# Side-chain swaps in a nanobody against a thioredoxin domain

The target is a bacterial thioredoxin domain-containing protein. The site spans its N-terminal strand, a cysteine-bearing loop and the following helix, mixing hydrophobic side chains with glutamates.

Target: MIKEITNTDYKETIAATPAGVCIVFKELCPHCKNMEKVLEKFGQLMPAAVLLGLDIQKNPDAAKALGAERAPTVCVIKDGAVRRTKTGLMNPKELLALYQMG

Starting nanobody: QVQLVESGGGLVQPGGSLRLSCAASGFTSFIRAMGWYRQAPGKQRELVARFTNTGTIEYADSVKGRFTISGDNAKNTVYLQMNSLKPEDTAVYYCNAEYSPLFNRRREYDYWGQGTQVTVSS

All structures and verdicts on binding come from computation, not measurement. Numbering is sequential along each chain, not by an antibody scheme. Every swap is in the binder, and each variant is built on and compared with the reference, the best design so far. Swaps are discarded unless stated otherwise.

## Arg105His

Problem: Is Arg105His predicted to weaken binding?

Solution: Yes, it is modelled as weaker. In CDR3, Arg105 forms a salt bridge with target Glu4, packs against Phe25 and Glu27, and pairs backbones with Glu27. The variant has no reliable pose. Shorter and mostly neutral, histidine probably cannot sustain that bridge.

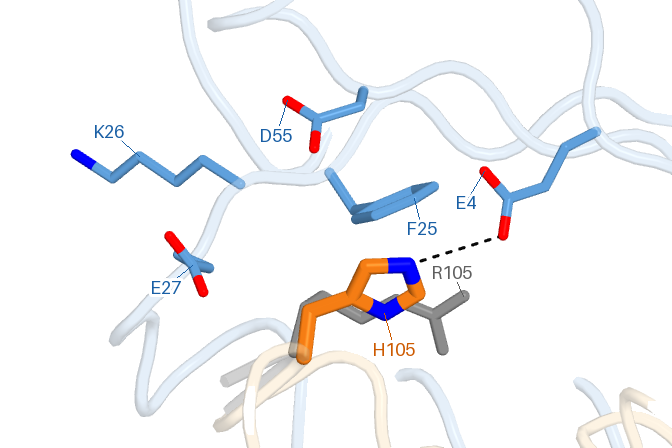
Arg105His, with the old side chain gray, the new one orange, and target residues including Glu4, Phe25 and Glu27 blue. Here and below, any dashes link polar atoms that lie close in one sampled model; some don't hold up in repeat predictions, and the text doesn't count them.

## Leu102Arg

Problem: Does Leu102Arg cost any predicted binding?

Solution: Yes, some is lost. Leu102 in CDR3 rests against target Phe25, Cys32 and Glu36, its backbone hydrogen-bonding to Glu36. With arginine the placement is uncertain; a long, charged side chain may fit this partly hydrophobic patch poorly.

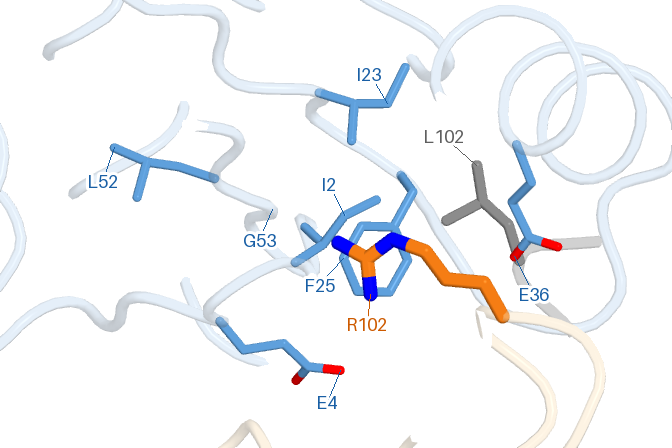
Leu102Arg near target Ile23, Phe25 and Glu36.

## Thr28Asn

Problem: Rate Thr28Asn as positive, negative or null for predicted affinity.

Solution: Strongly negative, most likely. Thr28 in CDR1 only grazes target Met1 and Glu40, and the variant cannot be placed reliably. Such faint contacts do not explain the drop.

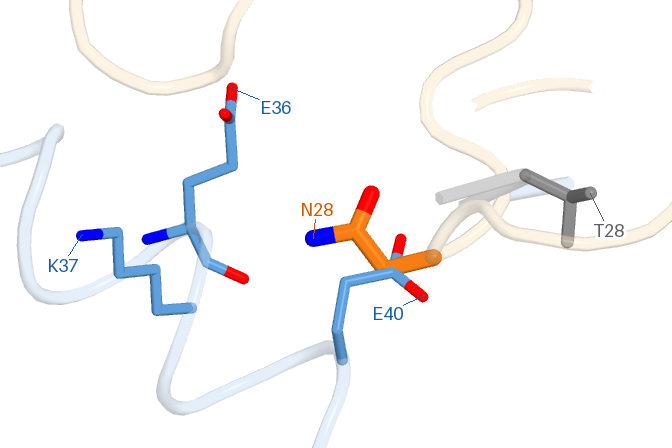
Thr28Asn laid onto the earlier pose, near target Glu36, Lys37 and Glu40.

## Thr28Ser/Leu102Ile

Problem: Is the computed effect of Thr28Ser/Leu102Ile positive, negative or null?

Solution: Negative, and no dependable pose emerges. Serine removes a methyl group at the interface's edge, while isoleucine moves the branch of a side chain packed against target Phe25 and Cys32. Either swap could be responsible.

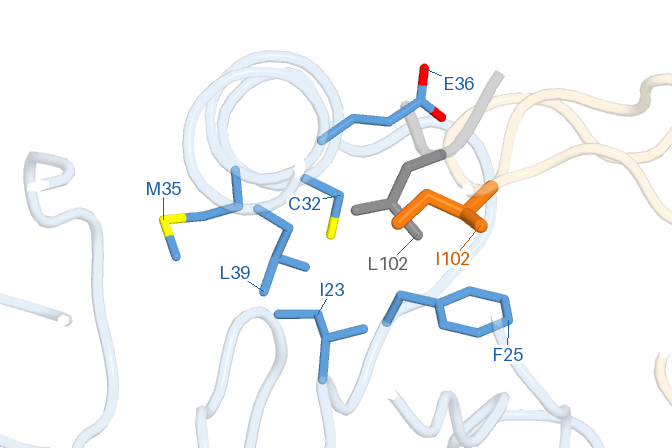
Leu102Ile beside target Phe25, Cys32 and Met35.

## Phe103Tyr

Problem: Is the binder expected to bind better with Phe103Tyr?

Solution: Yes, better, and this becomes the reference. The CDR3 residue keeps its backbone hydrogen bond to target Cys29 and its packing on Lys33, but leaves Cys32. A hydroxyl may suit these polar surroundings, though no new contact explains the gain.

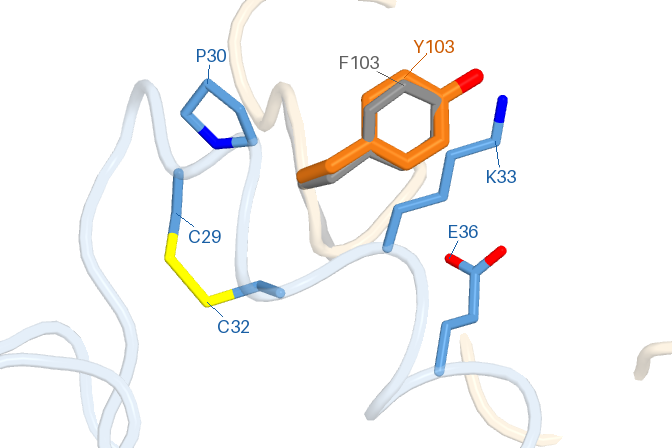
Phe103Tyr beside target Cys29, Cys32 and Lys33.

## Tyr99Thr

Problem: Does Tyr99Thr make a weaker binder in the model?

Solution: Yes, much weaker. Tyr99 in CDR3 hydrogen-bonds to target Glu36, and without it the pose is unresolved. Threonine also has a hydroxyl, but probably lacks the reach.

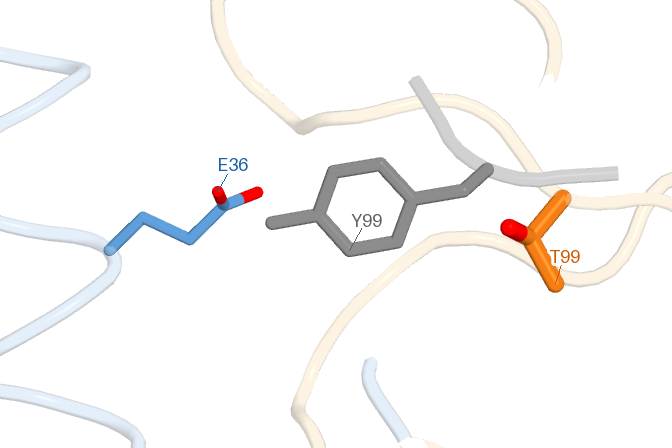
Tyr99Thr with target Glu36.

## Arg105Ile

Problem: Does Arg105Ile cost us anything in computed binding?

Solution: Yes, a great deal, and no trustworthy pose remains. Isoleucine could in principle pack on target Phe25 but cannot form a salt bridge with Glu4. As with histidine, the result suggests that arginine's length and charge matter.

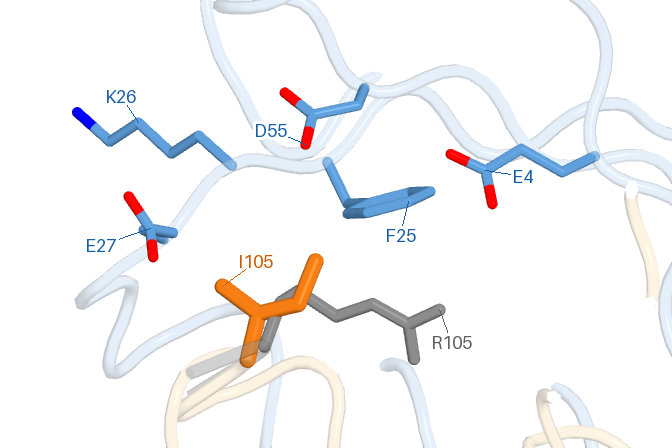
Arg105Ile near target Glu4, Phe25 and Glu27.

## Phe30Ile

Problem: Rate Phe30Ile as positive, negative or null for expected affinity.

Solution: Very negative, most likely. Phe30 in CDR1 lies against target Ile2, Glu36 and Leu39, while the variant's position is uncertain. With the loop as it stands, a smaller side chain may leave this patch underfilled.

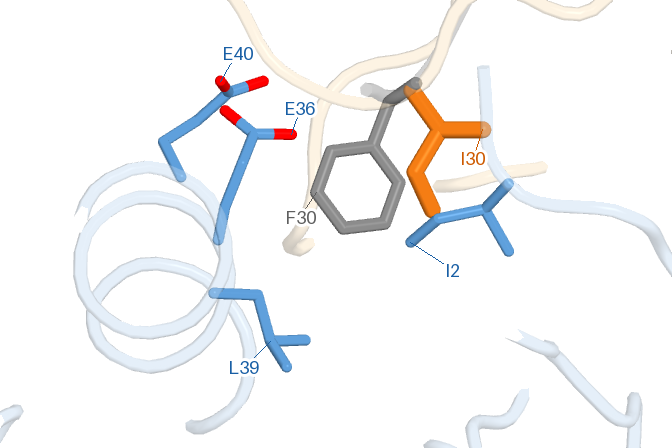
Phe30Ile laid onto the earlier pose, near target Ile2, Glu36 and Leu39.

## Phe27Arg

Problem: Is the predicted effect of Phe27Arg positive, negative or null?

Solution: Negative. Phe27 in CDR1 packs on target Lys37 and Glu40; arginine merely brushes these and Glu36, forming no salt bridge. Binder Tyr103 gains a backbone bond to target Leu28, but CDR3 loses packing on Met35 and Leu28 and a backbone bond to Glu27. Here the charge apparently does not repay the lost packing.

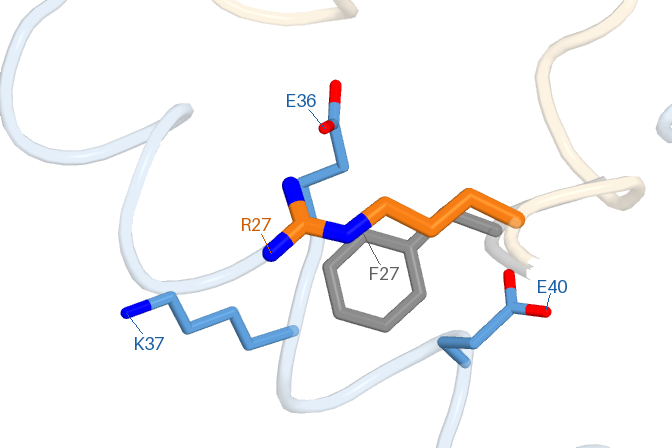
Phe27Arg facing target Glu36, Lys37 and Glu40.

## Ile31Tyr/Tyr103Glu

Problem: Does Ile31Tyr/Tyr103Glu give better modelled binding?

Solution: No, worse, with no clear pose. Ile31 in CDR1 packs on target Met1, and Tyr103 on Lys33. Extra bulk at the first site or negative charge near the target's glutamates could hurt; the pair cannot separate them.

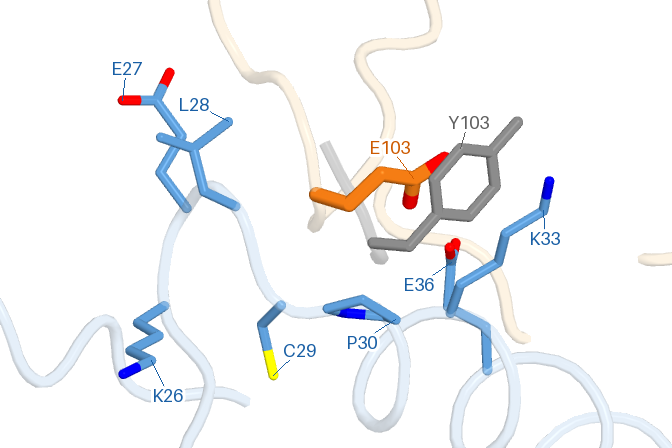
Tyr103Glu near target Cys29, Lys33 and Glu36.

## Phe27Arg/Ser29Leu

Problem: Is Phe27Arg/Ser29Leu predicted to make a weaker binder?

Solution: No, a stronger one, and both swaps enter the reference. Arg27 replaces packing on target Lys37 and Glu40 with a salt bridge to Glu36. Leu29 gives up serine's hydrogen bonds to target Glu40, keeps the backbone bond and packing with Ile2, and adds packing on Leu39, Glu40 and Leu51.

Since Phe27Arg alone fares worse, leucine makes the difference alongside it, perhaps by seating CDR1 on hydrophobic surface so the bridge can form. Ser29Leu alone is untested.

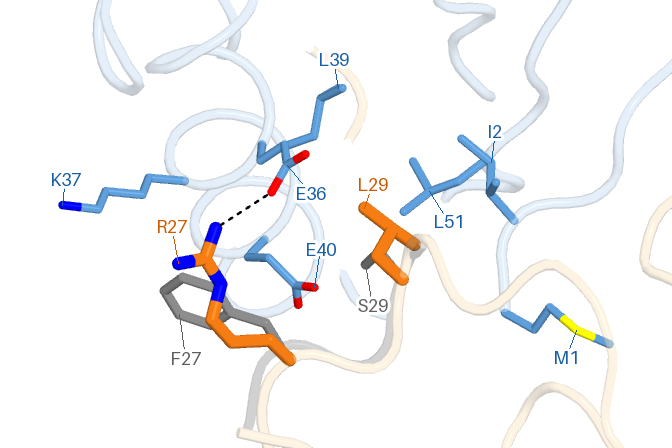
Ser29Leu and Phe27Arg with target Ile2, Glu36, Leu39 and Leu51.

## Tyr99Leu

Problem: Does Tyr99Leu carry a cost in predicted binding?

Solution: Yes, a large one. The hydrogen bond to target Glu36 disappears, and leucine finds no lasting contact. Binder Arg32 also approaches the like-charged target Lys58. Hydrophobic bulk seems no substitute for tyrosine's reach and polar tip.

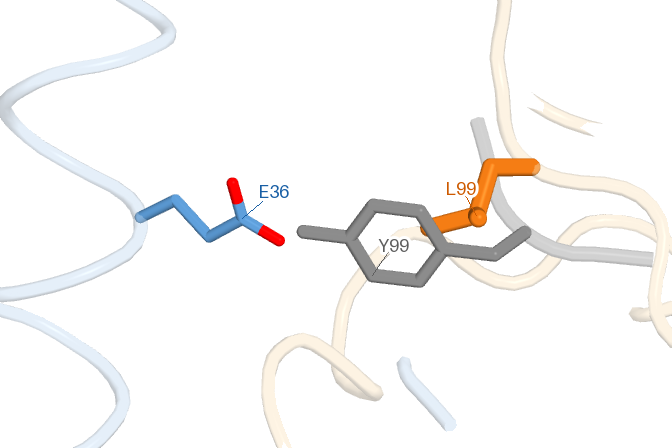
Tyr99Leu with target Glu36.

## Phe30Ile

Problem: With Arg27 and Leu29 present, rate Phe30Ile as positive, negative or null for predicted affinity.

Solution: Positive, most likely, and it joins the reference. Ile30 keeps packing on target Ile2 and exchanges Glu36 for Phe25, a more hydrophobic partner. Binder Val2 and Ala24 gain target Met1 and binder Thr28 gains Ile2, while binder Leu29 loses its packing on Ile2, Leu39 and Glu40. The earlier, opposite result suggests that the best size here depends on neighbouring loop residues.

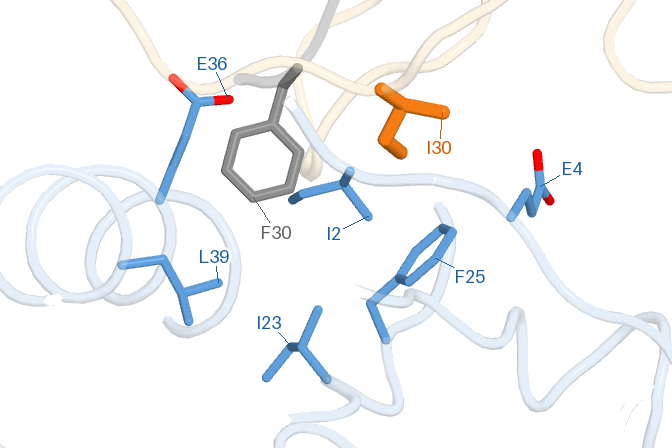
Phe30Ile among target Ile2, Phe25 and Glu36.

## Thr28Lys/Tyr103Glu

Problem: Is the modelled effect of Thr28Lys/Tyr103Glu positive, negative or null?

Solution: Strongly negative. Thr28 packs on target Ile2 and Glu40, whereas lysine only skims Met1 and Glu40. Glu103 keeps target Lys33 and adds a backbone bond to Cys29, but loses packing on Cys32 and Glu36, whose charge may repel it. The pose shifts: binder Leu29 regains target Leu39 and Glu40, while binder Val2 and Ala24 leave Met1. Neither swap can be singled out.

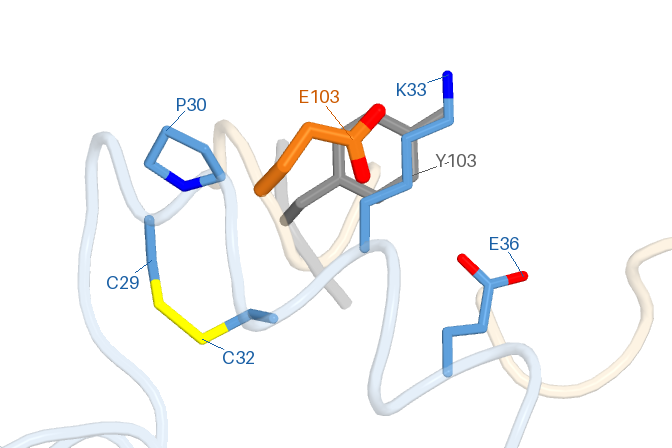
Tyr103Glu beside target Cys32, Lys33 and Glu36.

## Pro101Ile

Problem: Is binding expected to improve with Pro101Ile?

Solution: No, it is far worse. Pro101 in CDR3 hardly meets target Glu36, yet its replacement leaves no credible pose. Proline's rigidity may hold the neighbouring binder residues Leu102 and Tyr103 in position.

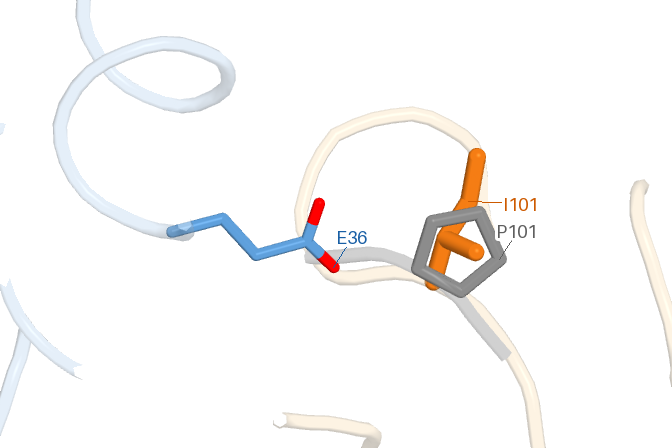
Pro101Ile near target Glu36.

## Thr28Val/Arg106Phe

Problem: Does Thr28Val/Arg106Phe weaken computed binding?

Solution: Yes, greatly. Val28 loses threonine's packing, just grazing target Met1 and Glu40. In CDR3, Phe106 packs on target Glu27, which arginine only brushes in the reference. Binder Leu29 regains packing, but binder Val2 and Ala24 leave target Met1, and binder Ile30 leaves Ile2. Losing either the hydroxyl or the charge could be the cause.

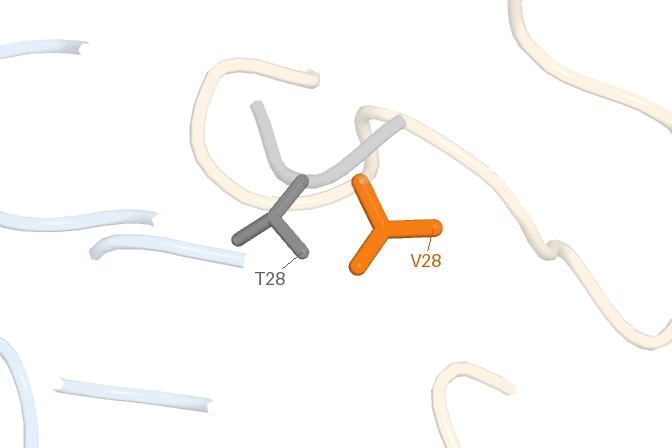
Thr28Val, with the old binder laid onto the new pose and no target residue close enough to draw.

## Tyr103His

Problem: Does Tyr103His cost us any predicted binding?

Solution: Yes, a lot. Histidine keeps the backbone bond to target Leu28 and packing on Cys32 and Lys33, and trades packing on Glu36 for hydrogen bonds. But the pose moves: although binder Leu29 regains contacts, binder Val2 and Ala24 lose target Met1, and binder Thr28 loses Ile2. New hydrogen bonds apparently do not offset this reseating.

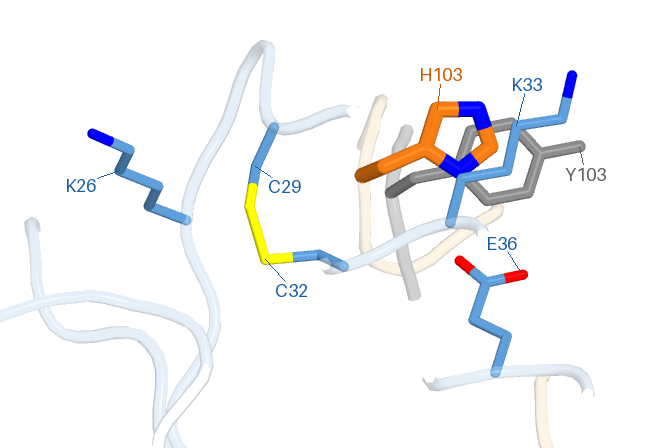
Tyr103His beside target Cys32, Lys33 and Glu36.

## Tyr99Ser

Problem: Rate Tyr99Ser as positive, negative or null for modelled affinity.

Solution: Negative, most likely. In this reference Tyr99 packs on target Met1, which serine scarcely reaches. Binder Leu29 picks up Met1, but framework residues Ala24 and Asn76 let go of it. Tyrosine's size seems useful with either target partner.

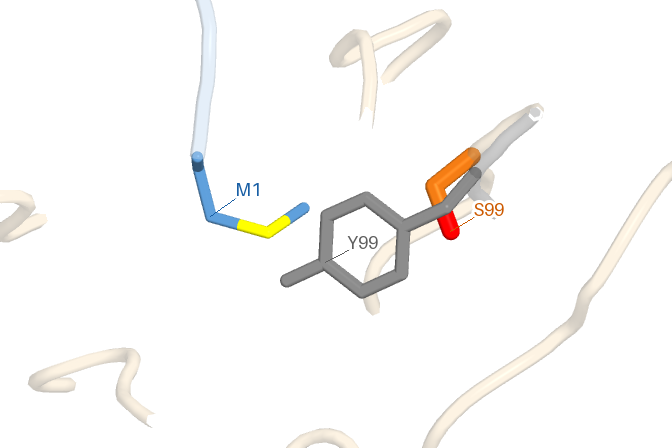
Tyr99Ser near target Met1.

## What this target wants

The best design carries Phe27Arg/Ser29Leu/Phe30Ile/Phe103Tyr. It is predicted to bind far better than the start, with moderate confidence in its interface.

Final nanobody: QVQLVESGGGLVQPGGSLRLSCAASGRTLIIRAMGWYRQAPGKQRELVARFTNTGTIEYADSVKGRFTISGDNAKNTVYLQMNSLKPEDTAVYYCNAEYSPLYNRRREYDYWGQGTQVTVSS

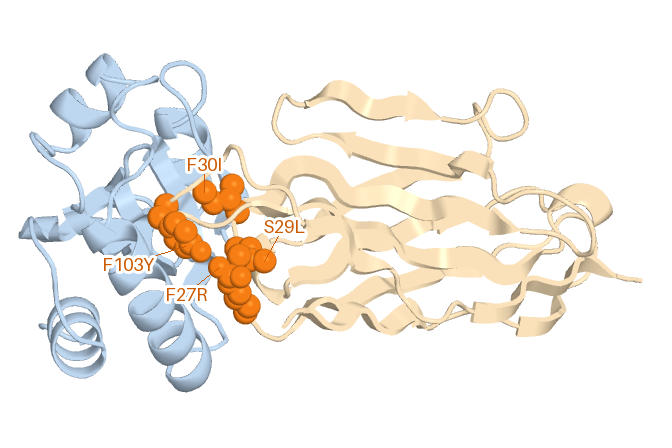
The final complex, with the target pale blue, the binder pale orange and side chains differing from the start as orange spheres.

The predictions favor a binder that grips the target's N-terminus and cysteine loop together. In CDR1, Leu29 and Ile31 make backbone bonds to target Ile2, while aliphatic Ile30 packs on Ile2 and Phe25. Binder Tyr99, Ile31 and framework residues surround target Met1. In CDR3, the predictions favor leucine at 102 against target Ile23, Phe25, Cys32 and Met35, and tyrosine at 103 against Cys32, Lys33 and Glu36.

Long, positive side chains meet the acidic residues: binder Arg27 pairs with target Glu36, Arg32 with Glu4, and Arg105 with Glu4 and Asp55.

The predictions argue against shrinking binder Tyr99, neutralizing Arg105, or putting arginine at 102 or histidine at 103. Glutamate at 103 is suspect, though tried only in pairs. Thr28 and Pro101 are best kept, even where their contacts look faint. Positions 27, 29 and 30 should be judged together, since Arg27 is favored only alongside Leu29, and Ile30 only once both are present.